# Editing a minibinder against protease inhibitor Inh

The target is the protease inhibitor Inh from Geothermobacter hydrogeniphilus, or possibly one domain of it.

Target sequence: MRRPNHERGVARLLILLLLCATTVRAEEIPLGLTDLPRLAGQWQGDLTSCDQQDCVRWETGLRLNLEPGPPPTGRWHSESYRADWQSEMRFSGGKLLLRYRDLEIPFTLHRADDGHLRLEGSYRGHWLWFPRVNHIRLDKLPAGKNAP

Starting binder: SEKLEELLEGLLIFLAFFVPQKRAQRVVDKIFDLVEKNPEKEKEIAIEEVRKFFDEYKGEGKETKRFGGRNISEEELEQIQKDVVEYFEKELS

Backbone model:
Amino acid sequence: MRRPNHERGVARLLILLLLCATTVRAEEIPLGLTDLPRLAGQWQGDLTSCDQQDCVRWETGLRLNLEPGPPPTGRWHSESYRADWQSEMRFSGGKLLLRYRDLEIPFTLHRADDGHLRLEGSYRGHWLWFPRVNHIRLDKLPAGKNAP
Amino acid sequence: SEKLEELLEGLLIFLAFFVPQKRAQRVVDKIFDLVEKNPEKEKEIAIEEVRKFFDEYKGEGKETKRFGGRNISEEELEQIQKDVVEYFEKELS
């Protein structure tokens, strides 16, 4: 005697949805004030600028030094733009808010495959008729390490 | 000026769609250097150097011109140059 059921499509759809959800990106680590010791130190960044069709990765001389304070402060340096600026470190919604020029960018914390910490943030760039999304990635540098 | 710095950040990223990053950086660096010597001429300097870049780039007729991953026509490139120059004219007024 065989069951006449053919309803297995729902289970397959749920499995596919779960797989899509679990493979989108590395897990985000929620952030708050208690994370200042973990965040403190030097970070090196690059930028990827994307329009609808293309991305250009731009290796900048972008550096960020996060100091636990008081007050908790980020110091930015860019060789490409010949600029230095400061931002208070603020925390909201599990994200680190930093000012980048006149924009406040929420950064999310992630752990890369090799275990180093990474901050990711994005903002919309406006240039002429050329709107794009600029993705900033900051990789934490090892504390106290120098090149051999 | 602060407005020029904003424009040059955008210009650097924009030019990196046409040419390698080092070449785009040299254009921006030259503008910064020249403006440092003659701050009152910043608009004229920026526009002149932008024009020189595009004139030189157009004169490189040996290879297909590209913007990101796309080929672009000479007509599109002419329009892009015009638009960038007009943008600097407007924003540095």

All structures here, and all judgments of whether an edit strengthens, weakens or preserves binding, are computed rather than measured.

## Mutant 1: E6K, E9L, L11M, D29Y

On the binder's first helix, E6 sits near the like-charged target D102, L11 touches target W127, and E9 meets target Y81, hydrogen-bonds to Y100 and pairs with R101. On helix 2, D29 forms a salt bridge with target R82.

Relative to the start, predicted affinity is sharply lowered. The model cannot place this mutant reliably. Losing the polar contacts of binder E9 and D29 is a plausible cause, but the four edits cannot be separated.

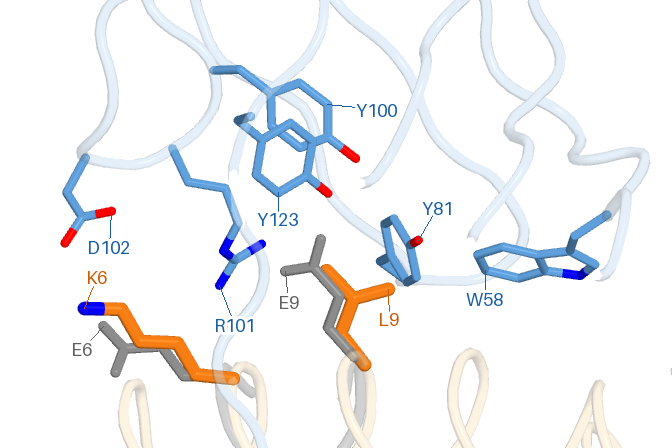
E9L and E6K overlaid on the earlier pose, with old side chains gray, new ones orange, and target residues, including Y81, Y100, R101 and D102, blue. These views use one predicted model apiece and draw its polar contacts as dashes; only those that persist from model to model count as bonds in the text.

## Mutant 2: Q21R

Binder Q21, on helix 2, lies against target W58 and hydrogen-bonds to the backbone of E59. In this model, Q21R appears to leave the binder much worse at binding. No dependable complex emerges, so contacts cannot explain why arginine fares badly in this sequence.

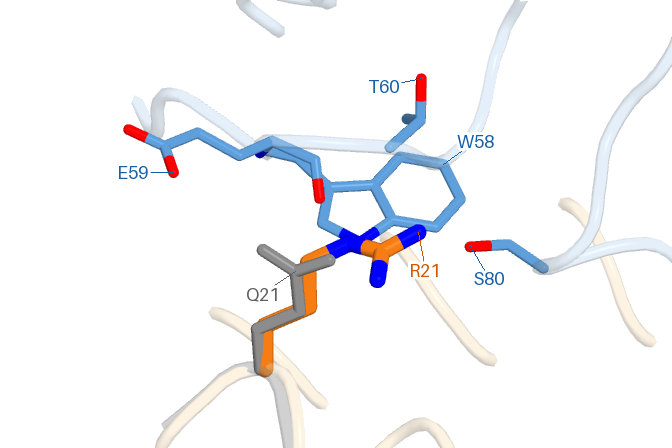
Q21R overlaid on the earlier pose, near target W58, E59 and T60.

## Mutant 3: E5K, F18M, F32L, D83E

On helix 1, binder E5 pairs with target R101, while F18 has no persistent partner. F32 on helix 2 leans on target R82, and D83 on helix 4 touches and hydrogen-bonds to target W129.

This mutant is predicted to bind more strongly, and becomes the best design so far. Binder K5 now lies along target R82 and hydrogen-bonds to its backbone. L32 reaches target Y81 as well as R82, although binder L12 lets go of that tyrosine. E83 keeps the aspartate's contacts, and M18 still has no steady ones. The gain may come from a better fit around target Y81 and R82, but no single edit can claim it.

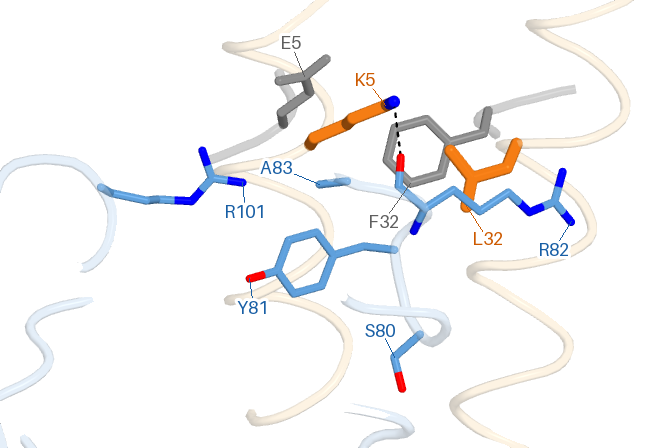
E5K and F32L beside target Y81, R82, A83 and R101.

## Mutant 4: F14V

Binder F14, on helix 1, touches three aromatic residues of a target loop: W127, W129 and F130. The computation indicates that F14V favors binding, and the edit is carried forward.

Valine keeps target W127 and F130. Binder E9 gains a contact with target W58, and Q21 a hydrogen bond to its backbone, while binder L11, A16 and F17 ease away from target W127, W58 and D54, respectively. The smaller side chain perhaps lets the helix settle differently.

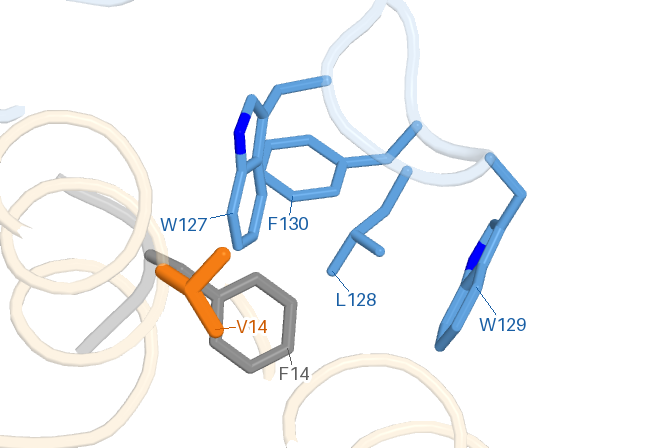
F14V against target W127, L128, W129 and F130.

## Mutant 5: Q25K

Binder Q25, on helix 2, rests on target S80 and hydrogen-bonds to both its side chain and its backbone. For Q25K, the predicted call is much worse than the best design so far.

Lysine still touches the serine but makes neither bond. Binder Q21 shifts its backbone partner from target W58 to R57, and the backbone of binder E6 bonds to target R101. With these neighbors, it seems, nothing makes up for the lost hydrogen bonds.

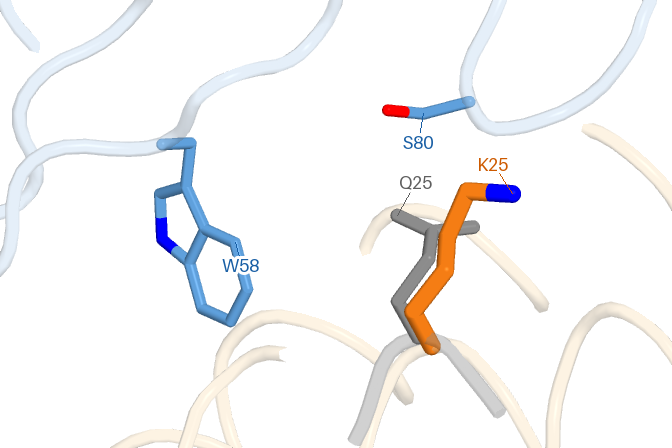
Q25K beside target S80 and W58.

## Mutant 6: L12F, L32V

Consider enlarging binder L12, which touches target W58, while shortening L32, which touches target Y81 and R82. Predicted affinity falls far below that of the best design so far, and the binding mode is left uncertain. Crowding at position 12 or lost reach at position 32 could be responsible.

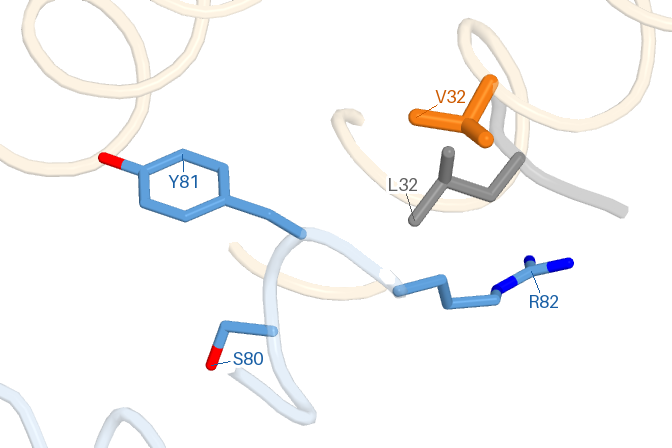
L32V beside target S80, Y81 and R82.

## Mutant 7: F17L

Binder F17, on helix 1, lies over the target's strand residues S49 and V56. In the model, F17L appears to leave the binder worse at binding. Leucine keeps target V56 but trades S49 for R132, which suggests that a broad, flat ring covers this surface better.

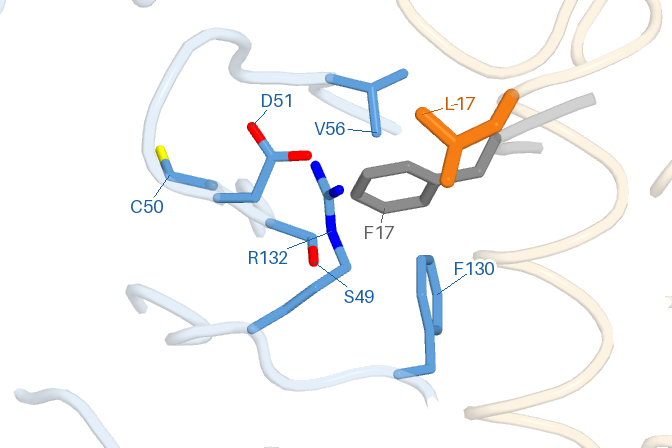
F17L among target S49, V56, F130 and R132.

## Mutant 8: E6M, Q21E

Binder E6 now touches target R101, while Q21 lies against target W58 and bonds to its backbone. This mutant is expected to bind less strongly.

M6 contacts target R101 and D102. E21 stays against target W58 but loses the hydrogen bond, possibly because glutamate lacks glutamine's amide donor. Either edit could carry the cost.

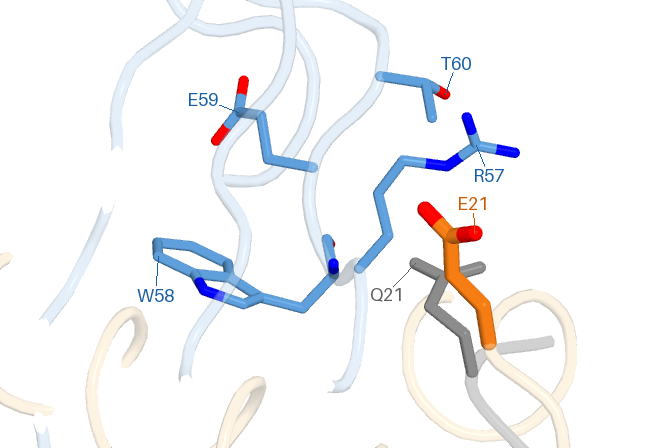
Q21E beside target R57, W58, E59 and T60.

## Mutant 9: G10Q, A16R, Q25F, I80V

On helix 1, binder G10 grazes target W127, and A16 just reaches target V56 and W58. Q25 bonds to target S80, and I80 on helix 4 meets target W129.

Together these edits are predicted to disfavor binding strongly, and they yield no trustworthy arrangement. Long side chains may not fit where glycine and alanine sat, though the other edits could matter as much.

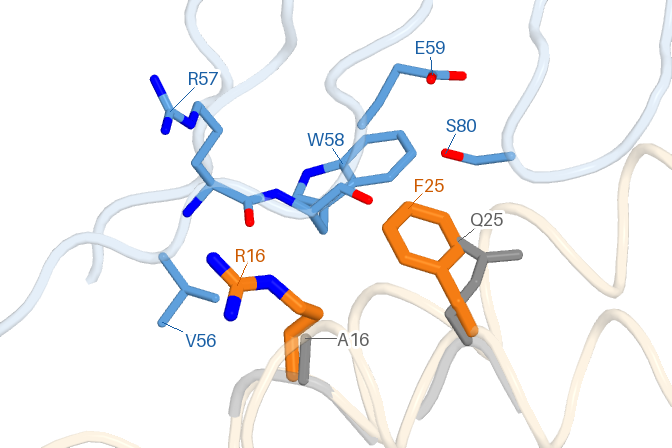
Q25F and A16R overlaid on the earlier pose, near target V56, W58 and S80.

## Mutant 10: L7F, E9I

Binder L7, on helix 1, brushes target W127. E9 lies against target W58 and Y81, hydrogen-bonds to Y100 and pairs with R101. The computed verdict is much worse.

F7 remains marginal. I9 touches target W58, Y81 and R101, but can form neither the hydrogen bond nor the salt bridge. The missing carboxylate is the likelier cause, although it is not tested alone here.

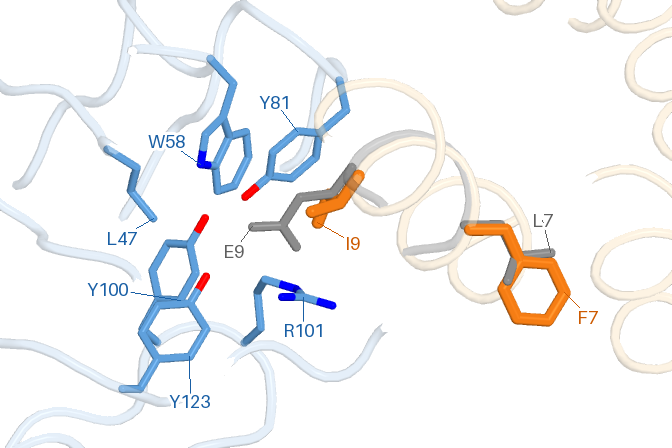
E9I and L7F with target W58, Y81, Y100 and R101.

## Mutant 11: L12Y, Q25I, D29Q, G68Q

Binder L12 touches target W58, Q25 bonds to target S80, D29 pairs with target R82, and the loop residue G68 skims target D54. Relative to the best design so far, modelled affinity is greatly lowered.

The binder finds no well-defined position. Giving up polar contacts on helix 2 while adding bulk at position 12 may be too much at once.

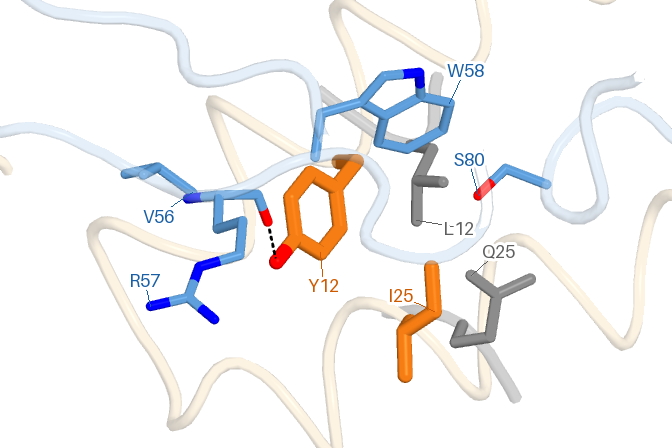
L12Y and Q25I near target V56, W58 and S80.

## Mutant 12: K5F, F67I

Binder K5 touches target R82 and A83 and bonds to the R82 backbone, while the loop residue F67 rests on target F130. In this model, the pair appears to leave the binder far worse at binding.

I67 keeps its partner, and F5 moves against target Y81, A83, W85 and R101. Binder L12 regains target Y81, but E9 loses its contact with target W58, and Q21 its hydrogen bond there. The new ring may nudge the binder out of place, or isoleucine may replace an aromatic contact poorly.

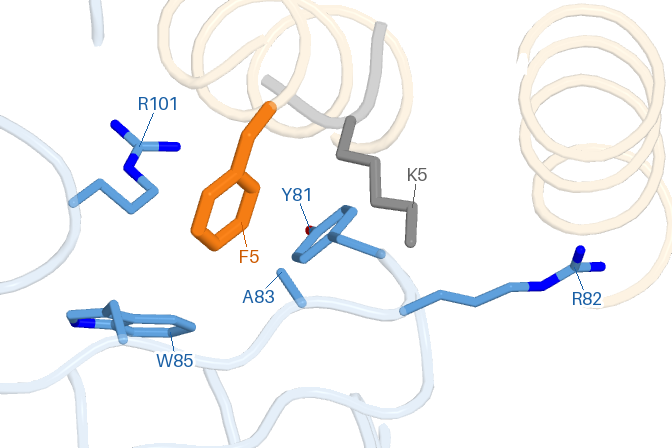
K5F among target Y81, R82, A83, W85 and R101.

## Mutant 13: K5D

This edit reverses the charge of the binder lysine beside target R82 and A83. The K5D mutant is predicted to bind about as strongly, and the best design so far keeps K5.

Aspartate only skirts target Y81, A83 and R101, while binder E9 gains a hydrogen bond to target Y81. Neither the lysine's charge nor its hydrogen bond seems essential.

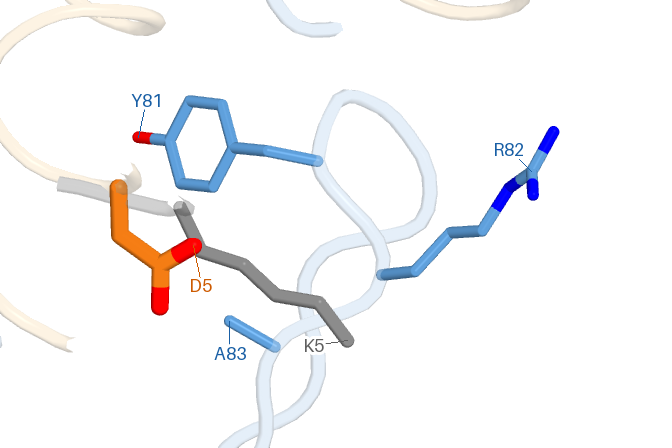
K5D beside target Y81, R82 and A83.

## Mutant 14: Q21R, Q25K

Binder Q21 and Q25 sit a turn apart on helix 2, touching and hydrogen-bonding to target W58 and S80, respectively. Making both basic favors binding in the prediction, and this becomes the best design so far.

R21 lies across target W58 and T60, K25 touches target S80, and binder V28 gains target Y81. Neither new residue keeps the hydrogen bonds. Each edit alone was predicted to be far worse, Q21R in the starting design and Q25K in this same background. Together they may let helix 2 seat differently, though the contacts do not fully explain the reversal.

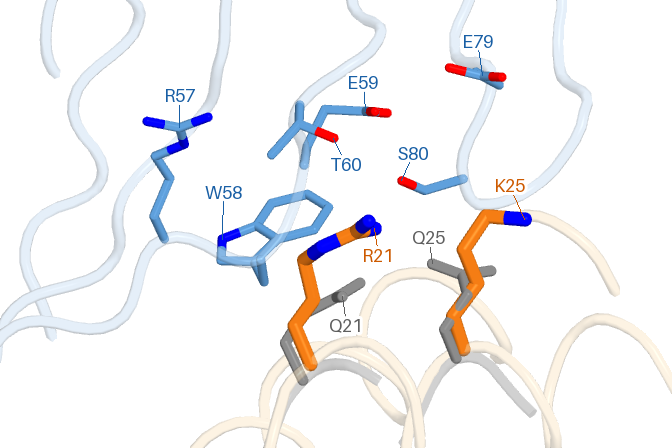
Q21R and Q25K near target W58, E59, T60, E79 and S80.

## Mutant 15: E9R

Binder E9 now nestles among target W58, Y81 and Y100, hydrogen-bonding to both tyrosines. The predicted call on E9R is much worse, with no convincing docked structure. Arginine is longer, cannot accept those hydrogen bonds and would bring positive charge near target R101, any of which could explain the loss.

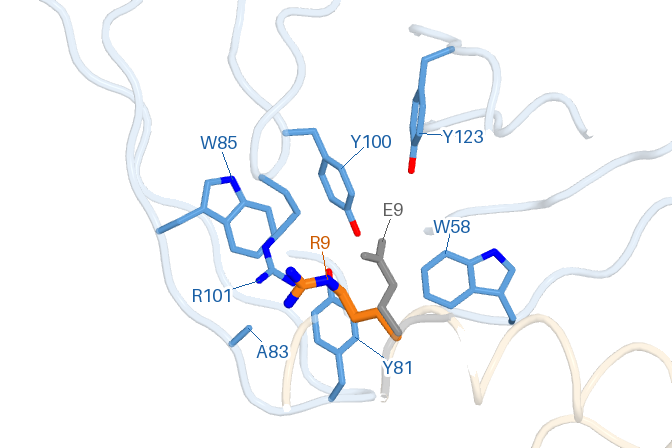
E9R overlaid on the earlier pose, among target W58, Y81, Y100 and R101.

## Mutant 16: E83Y

Consider a tyrosine in place of binder E83, which lies against target W129. Computed affinity is steeply lowered, and the complex is no longer reliably defined. Since aspartate and glutamate are both accommodated here, the ring may be too bulky, or the acid itself may matter.

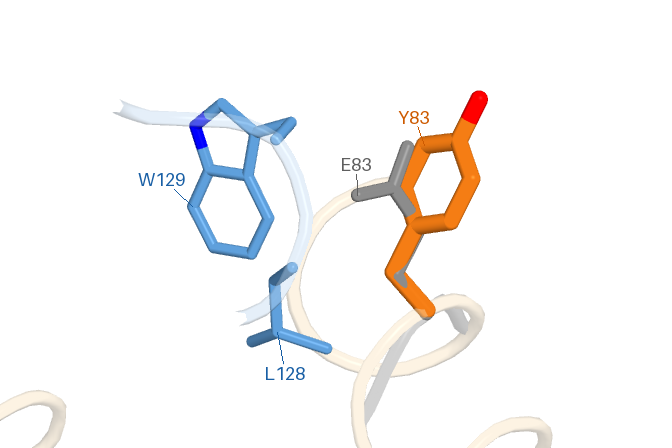
E83Y overlaid on the earlier pose, beside target L128 and W129.

## Mutant 17: K62P, K90E

Neither binder K62, in a loop, nor K90, on helix 4, has a lasting target contact. In the model, these edits appear to leave binding no better or worse, and they are not kept. The new residues also stay off the interface, which probably explains the indifference.

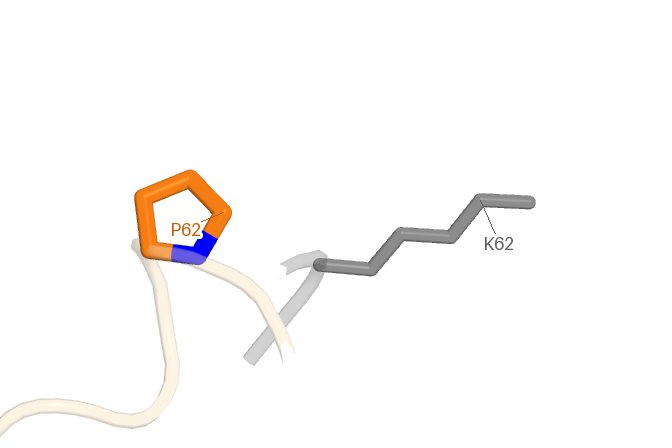
K62P, with the old binder overlaid on the new pose and no target residue near enough to draw.

## Mutant 18: E2L, K5R, L7R, E83Y

Early in helix 1, binder E2 pairs with target R101, K5 touches target Y81 and R82 and bonds to the latter's backbone, and L7 grazes target W127. Binder E83 meets target W129.

This mutant is expected to bind far less strongly, and its placement is unresolved. E83Y was damaging enough alone to account for that, so little can be inferred about the other edits.

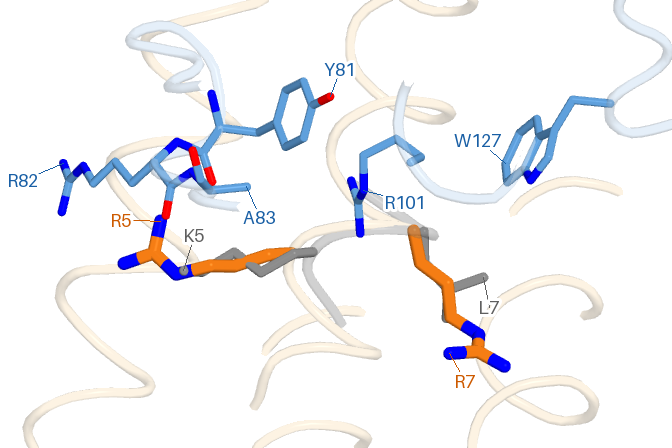
K5R and L7R overlaid on the earlier pose, near target Y81, R82, R101 and W127.

## The design carrying E5K, F14V, F18M, Q21R, Q25K, F32L and D83E

Mutant 14 is the best overall. Its interface is modelled with confidence, and it is predicted to bind far better than the start.

Final sequence: SEKLKELLEGLLIVLAFMVPRKRAKRVVDKILDLVEKNPEKEKEIAIEEVRKFFDEYKGEGKETKRFGGRNISEEELEQIQKEVVEYFEKELS

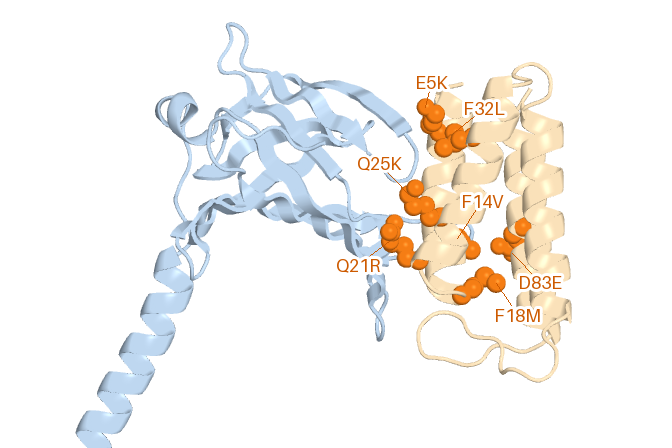
The whole final complex, with the target pale blue, the binder pale orange and side chains that differ from the start as orange spheres.

## What this target wants from a binder

On helix 1, the predictions favor a glutamate at binder position 9, hydrogen-bonded to target Y81 and Y100, followed by hydrophobic residues of the right size. L12 and I13 cover target W58, valine beats phenylalanine at position 14 beside target W127, and phenylalanine beats leucine at position 17 over target S49 and V56.

On helix 2, they favor R21 and K25 as a pair, facing target W58, T60 and S80. The preferred design also sets V28 and L32 against target Y81, and offers the acids D29 and D33 to target R82. The target's loop from W127 to F130 is met by largely hydrophobic binder residues, F67, I80, V84, Y87 and F88, along with an acid at position 83. Many of these contacts were never tested individually.

The predictions argue against arginine at binder position 9, tyrosine at 83, and either half of the R21 and K25 pair alone. Hydrophobic residues at 9 and aromatic ones at 12 also look unfavorable, though they appeared only alongside other edits. There seems to be freedom at position 5, which takes lysine or aspartate, and away from the interface at 62 and 90.